Substitutions in a minibinder against a metal-binding protein from Maritalea

The binder covered a largely nonpolar surface of a metal-binding protein from Maritalea, where loops and short helical segments met the side of a sheet. Aromatic side chains and a methionine made up much of this patch, with arginines and a glutamate among them. The binder was an 82-residue helical miniprotein.

Target sequence: MASCLFICSTCKFSSTSAFNDKGETGGELLANLVEAERDNRQMELKIVRHPCLWSCKQSCAIQLQDDEKIGYHAGGFTPDQPTAEAIIDWAAAHQRTPDGEVPFAEWPRAMMGHFIARLPTMKKEKDDD

Starting binder sequence: DRRLLREVKRLLRKAKRLLKENPGVDQKFFESAEVIQEFIDEAEHGDYSPHIQEWMLREMRKHLKELIREIRKEAEEIAANN

A model of the two together, with the target as the first chain:
């Protein structure tokens, strides 16, 4: 399994409302947009909706992981199309790296302000694969 | 961290000076400098943990050093063809 993008499904829709008019949280809306963008690009990316990523003071939150790469936790996203595009751009750039170190030149502008933490890799021995 | 921020700012000033002295190099270098300025401003004034701020600044420093080398290389190639 290459990379996996976790999206918090319980994050609030806005600072003043947990749900939109259809009863969706911000996290559910963001996940829908990100999945649609993945599908529009025909990208191979596992997306997992998770009920809590423990970043409660950061609105919509995501976590990008790959067993052999440095991972990333990011948040404070508005659940909109430009954000979904930036998240997918980041995931695609991450997939192109061998170790999860995304060169600055490939950082999406809309990821500015959203990085929270980098996650150590769970390295495996070469022969285990 | 203050030392790293000052170094990153110094490298960007150096890159901008090289671009001013060599206006014929690829426009992509000018665009890169503008993007880096925006990220430096965000890293300096944004609400980041010290670890994330340092990571962002280190990546910008690495990129700036390479950018300066590429600008100089292209400028020398232009001069050699004239």

On the binder's second helix, F39 lay against target F104, W107 and M112, and E38 formed a salt bridge with target R109. Binder Y48, in the following loop, hydrogen-bonded to the backbone of target G113. Along the third helix, I52 and W55 covered the target's strands, M56 and E59 met target W107, and M60 and H63 reached target F104.

All structures and effects on binding described here came from computation, and none was measured. Each mutant was compared with the parent sequence, meaning the best design up to that point.

The E42V substitution left predicted binding about the same. On the second helix, the glutamate had rested against target M112 and G113, and valine kept only the M112 contact. Neither the negative charge nor the reach to G113 appeared essential. The starting design remained the parent sequence.

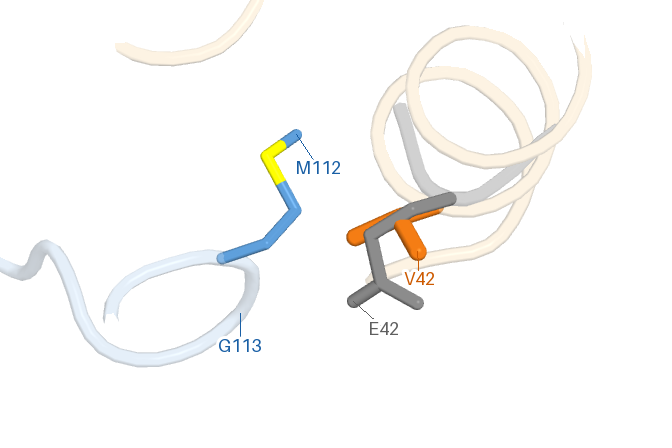
Binder E42V beside target M112 and G113, with the old side chain in gray, the new one in orange and target residues in blue. In every panel, a dashed line is a polar contact in that particular model; the text follows the consensus of the predictions, so the two can differ.

With F39G, I52E and W55S together, predicted binding was far weaker. F39 had covered target F104, W107 and M112, I52 had lain along target I116, A117 and R118, and W55 had touched target Y72, W107, F115 and R118. The mutant could not be placed reliably on the target. Removing two aromatic rings and putting a charge in place of isoleucine probably cost much of the nonpolar interface, though the share of each was unknown.

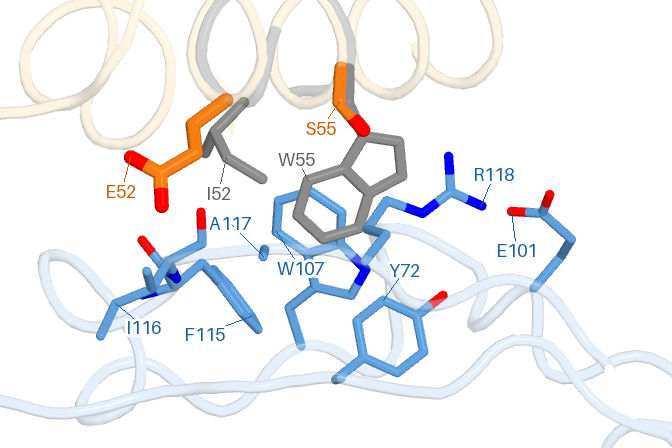
Binder W55S and I52E, overlaid on the parent's pose, near target Y72, W107 and F115 through R118.

The pair F39A and M60G was predicted to impair binding severely. Binder F39 and M60 had approached target F104 from different helices, and the mutant had no dependable bound arrangement. Alanine and glycine likely left that ring poorly covered, and glycine may also have loosened the third helix.

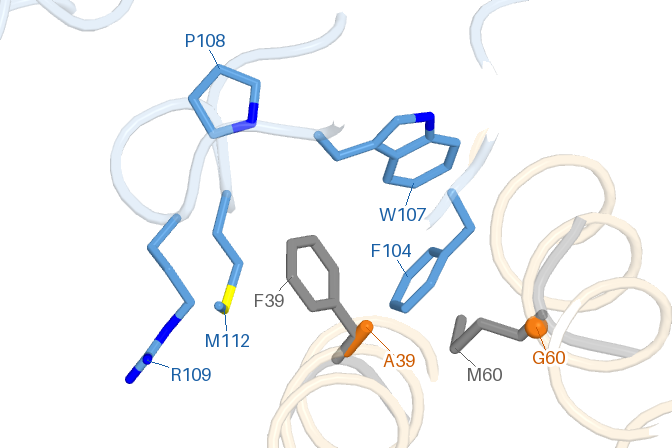
Binder F39A and M60G, overlaid on the parent's pose, with target F104, W107 and M112.

For E59M, on the third helix, predicted affinity was higher. The glutamate had touched target W107 while sitting near the like charge of target E101. Methionine kept the W107 contact and added target P103, and binder W55 gained a hydrogen bond to E101. In this background, a flexible, uncharged side chain plausibly helped by easing repulsion and extending the packing. This mutant became the parent sequence.

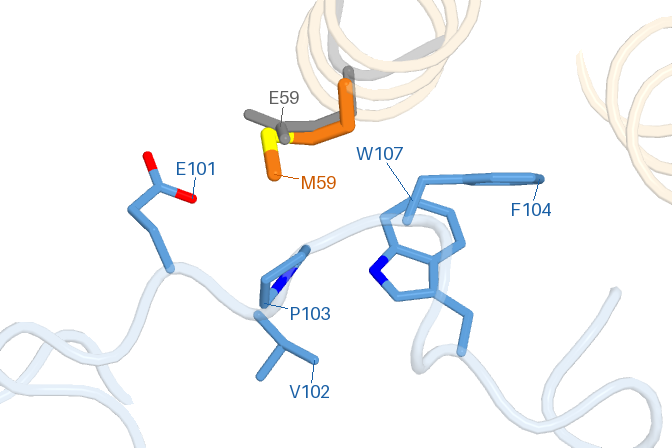
Binder E59M with target E101, P103 and W107.

Combining E42F with W55E made predicted binding much weaker. In the parent sequence, W55 had nestled among target Y72, W90, W107, F115 and R118 and hydrogen-bonded to target E101, while E42 had touched target M112 and G113. No trustworthy complex emerged for the mutant. Glutamate seemed a poor replacement for tryptophan in such aromatic surroundings, but the added ring at position 42 could also have contributed.

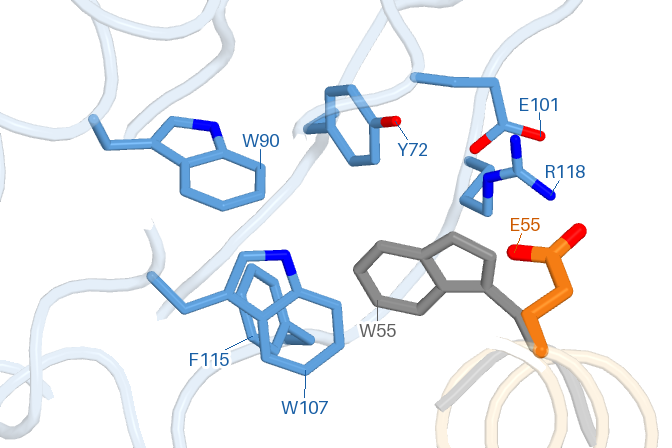
Binder W55E, overlaid on the parent's pose, among target Y72, W90, E101, W107, F115 and R118.

F39Y lowered predicted affinity. Tyrosine preserved the contacts with target F104, W107 and M112 and made a hydrogen bond to the backbone of target P108, but lost the contact that phenylalanine had with target R109. A hydroxyl gives up water when it enters an interface, and the new bond may not have repaid that cost and the altered packing.

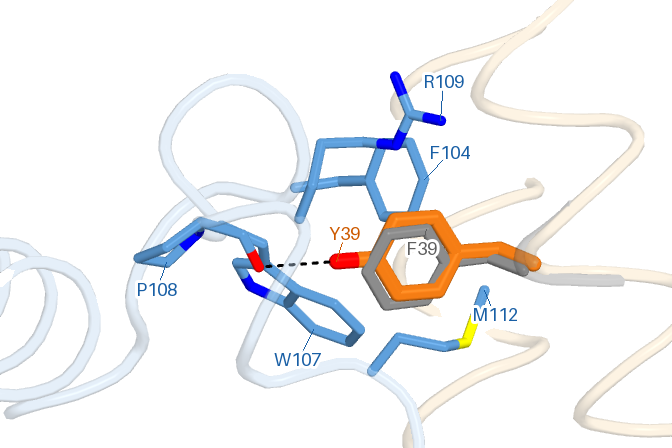
Binder F39Y with target F104, W107, P108, R109 and M112.

The I52F mutant had far lower predicted affinity. Isoleucine had fitted against the target strand at I116, A117 and R118, whereas the phenylalanine version had no well-defined position on the target. Since both residues are hydrophobic, shape was the likelier problem: a long, rigid ring may not have fitted where the compact, branched side chain did.

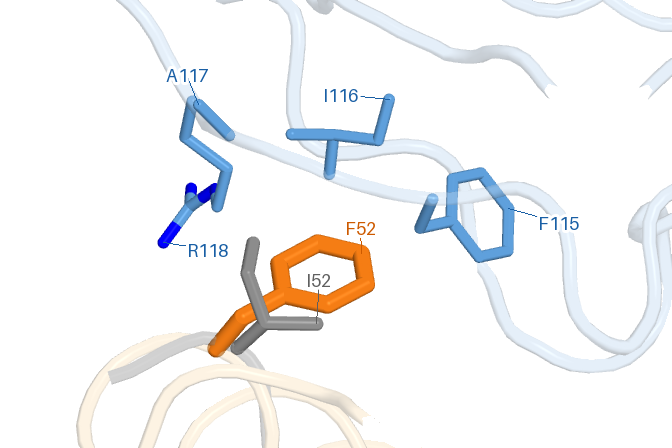
Binder I52F, overlaid on the parent's pose, beside target F115 through R118.

Together, W55V and R58N were predicted to impair binding greatly. The binder moved to a different pose, in which V55 touched target F6 and Q65 instead of the aromatic cluster that had surrounded W55. Binder R58 had been close to the like charge of target R118, and N58 made no consistent contact. Any relief of that repulsion was apparently outweighed, perhaps by the loss of the tryptophan, although the two effects were not separated.

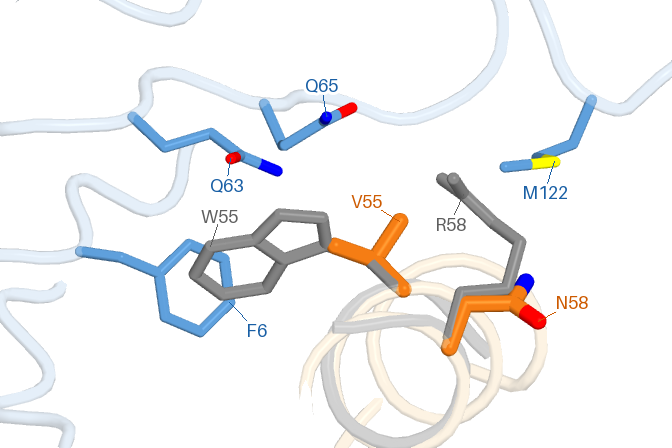
Binder W55V and R58N, with the parent overlaid on the mutant's pose, near target F6, Q63, Q65 and M122.

Predicted binding was far weaker for M59E with H63F. Glutamate at binder position 59 again sat near target E101, the contact with target P103 disappeared, and binder W55 lost its hydrogen bond. Further along the third helix, F63 touched target F104 and A105 just as histidine had. The contact changes traced to position 59, but they did not establish it as the cause of so large a drop, and the larger, less polar ring at 63 may have carried its own cost.

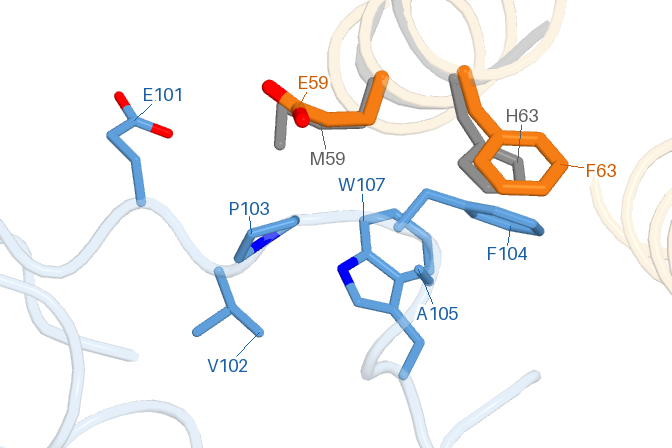
Binder M59E and H63F with target E101, P103, F104, A105 and W107.

M56L sharply reduced predicted affinity. The methionine had reached from the third helix to target W107, and with leucine the binder's placement became uncertain. The two residues are similar in size, but leucine is branched and less able to bend around a neighbor, which suggested that this site needed a slender, flexible chain.

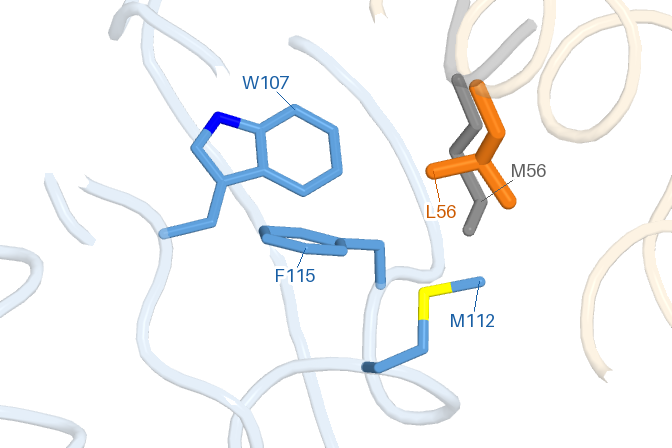
Binder M56L near target W107, M112 and F115.

When I36M was paired with E42Y, predicted binding was much weaker. On the second helix, M36 touched target F104 as isoleucine had, and Y42 kept target M112 while losing G113. These modest contact changes did not explain the size of the effect. Crowding by the longer or bulkier side chains was possible, but neither substitution could be singled out.

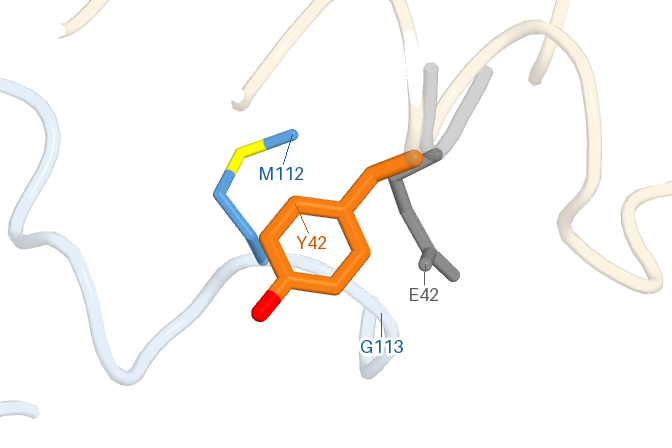
Binder E42Y beside target M112 and G113.

The mutant carrying E38F and M56L had much lower predicted affinity. It gave up both the glutamate that paired with target R109 and the methionine that met target W107, and it yielded no reliable bound structure. M56L alone had already been very damaging, so this result said little about position 38.

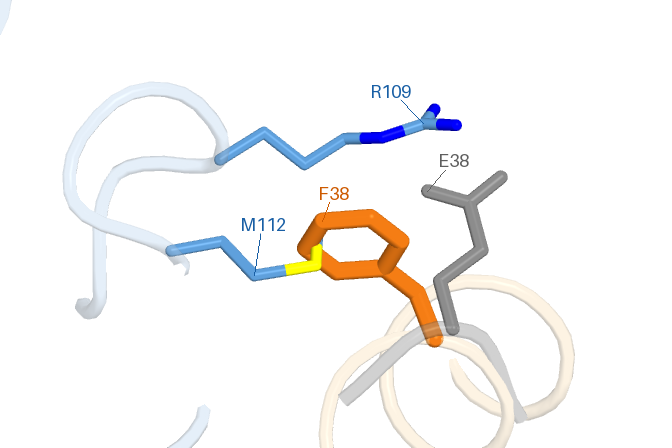
Binder E38F, overlaid on the parent's pose, with target R109 and M112.

M56Y was predicted to impair binding heavily. The model of the complex was too uncertain to show what replaced methionine's contact with target W107. Taken with the leucine result, this suggested that the space beside W107 accepted neither a branch nor a broad ring, despite the aromatic character of the target surface.

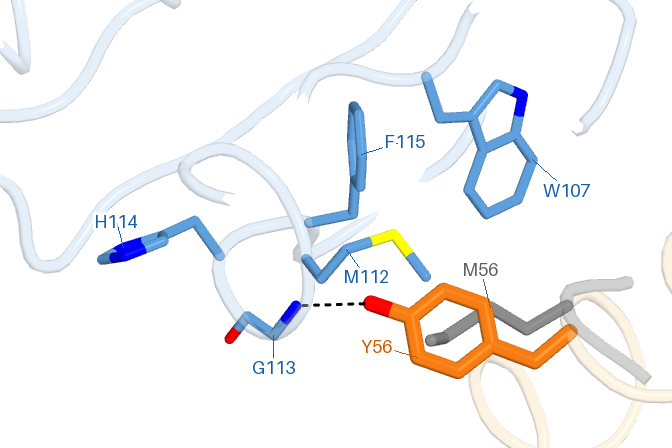
Binder M56Y with target W107 and M112 through F115.

With V35A and M60Q, predicted affinity fell steeply. Binder V35 had touched target F104 and R109 from the second helix, and M60 had met F104 from the third. The mutant could not be positioned with confidence. Shortening one side chain and making the other polar may have thinned the nonpolar cover over F104, though either could have dominated.

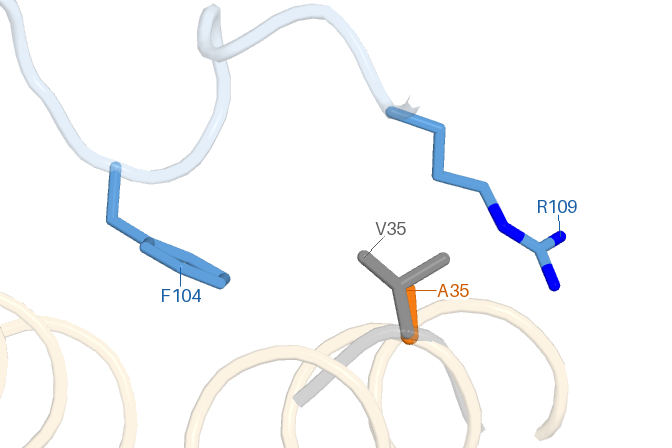
Binder V35A, overlaid on the parent's pose, beside target F104 and R109.

The triple substitution F39D, E42W and I52Q gave far weaker predicted binding. It altered the binder's contacts with the target's F104 and W107 rings, the M112 loop and the strand around I116 all at once, and no credible pose resulted. Aspartate and glutamine were probably poor partners for these largely nonpolar surfaces, while the effect of tryptophan at 42 could not be read separately.

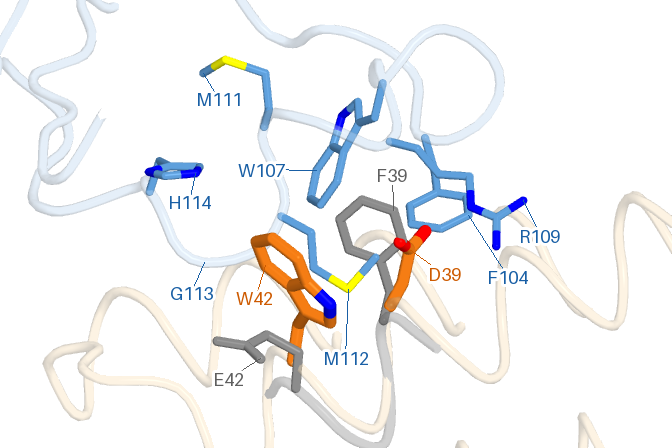
Binder F39D and E42W, overlaid on the parent's pose, with target F104, W107, R109, M112 and G113.

For E42A, predicted binding was weaker. Alanine made no lasting contact where glutamate had met target M112 and G113. The change also spread: binder F39 lost target F104, W107 and R109, while binder I52 gained target F115. Because valine had kept the M112 contact and been tolerated in the starting design, a side chain able to reach M112 may have helped to seat the second helix.

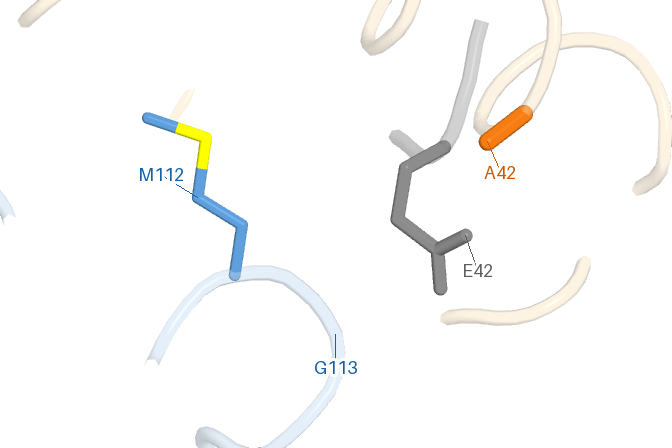
Binder E42A beside target M112 and G113.

On its own, E38F was predicted to impair binding severely. Phenylalanine could not replace the salt bridge to target R109, and the binder's position on the target was left unresolved. This pointed to the charge pair as an important anchor, although the bulk of the ring may have added to the harm. The parent sequence still carried only E59M.

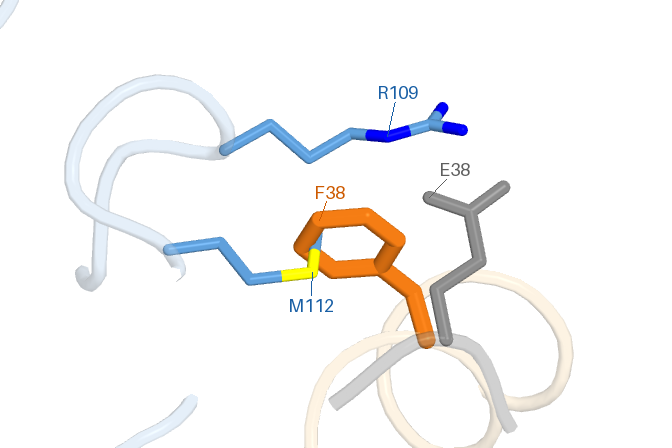
Binder E38F, overlaid on the parent's pose, near target R109 and M112.

The combination of D1S, I36T and M59E made predicted binding stronger. Binder position 1 had no consistent target contact before or after, and T36 touched target F104 as isoleucine had. E59 returned to the neighborhood of target E101, keeping target W107 but losing P103. Binder W55 also lost its hydrogen bond to E101, and binder V35 lost target R109. These contacts did not account for the gain. Since methionine had been favored when position 59 alone was changed, D1S, I36T or their interplay with E59 presumably supplied the benefit. All three substitutions passed into the new parent sequence.

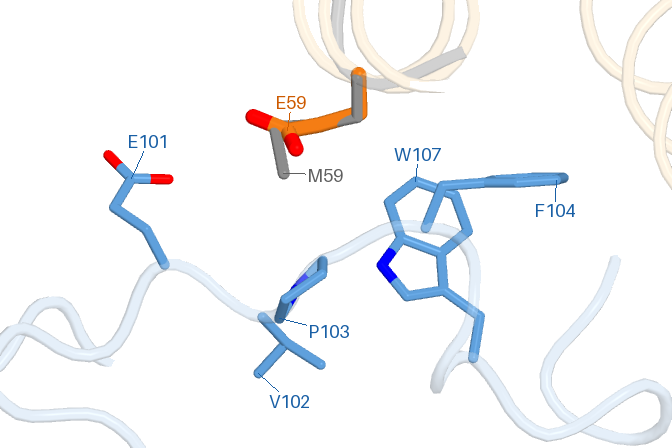
Binder M59E with target E101, P103 and W107.

E42D with H51E was predicted to improve binding. The shorter aspartate kept target M112 and gave up G113, and position 51, on the third helix, had no steady contact as either residue. Nearby, binder Y48 and M56 both gained contact with target F115. A closer fit against that target loop may have explained the gain, but it could not be assigned to either substitution. Both were kept.

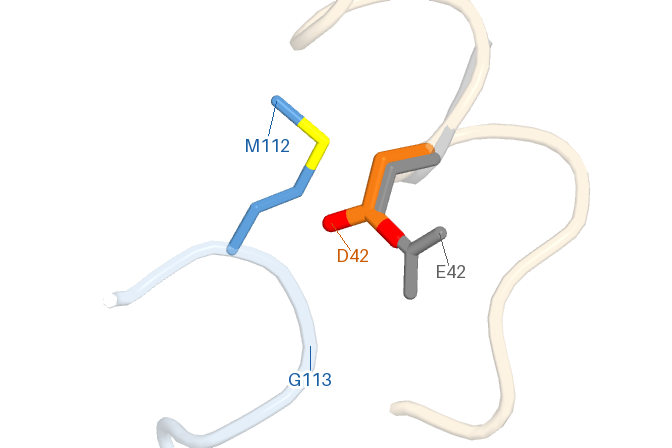
Binder E42D beside target M112 and G113.

That mutant was the best design of the series, with a confidently modelled interface and far stronger predicted binding than the starting design. It differed from the start by D1S, I36T, E42D and H51E, position 59 having returned to glutamate.

Final binder sequence: SRRLLREVKRLLRKAKRLLKENPGVDQKFFESAEVTQEFIDDAEHGDYSPEIQEWMLREMRKHLKELIREIRKEAEEIAANN

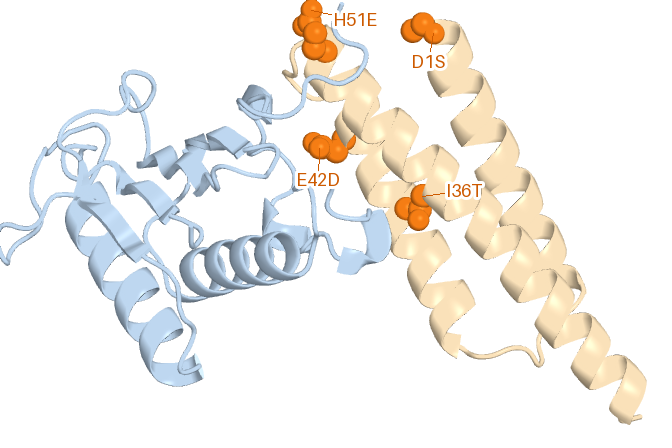
The whole final complex, with the target in pale blue, the binder in pale orange and the side chains that differ from the start as orange spheres.

Against this target, the predictions favored a closely fitted nonpolar core made of binder F39, I52, W55 and M56. Single substitutions supported phenylalanine over tyrosine at 39, against target F104, W107 and M112. They also supported compact isoleucine at 52, against the target strand, and flexible methionine at 56, beside target W107. Tryptophan at 55 spanned the target's aromatic cluster, and every mutant lacking it had far lower predicted affinity, though it was never changed alone. The same caution applied to keeping binder V35, M60 and H63 around target F104.

Around that core, the predictions favored glutamate at binder position 38 to pair with target R109, and a modestly sized side chain at 42 that still reached target M112. Binder Y48 retained its hydrogen bond to the target backbone but was never varied. Position 59 depended on its background, with methionine preferred in isolation and glutamate present in the best design, while S1, T36, D42 and E51 were supported only in combinations. The predictions argued against shrinking the core residues or making them polar, against alanine at 42 or leucine at 56, and against new aromatic rings at 38, 52 or 56.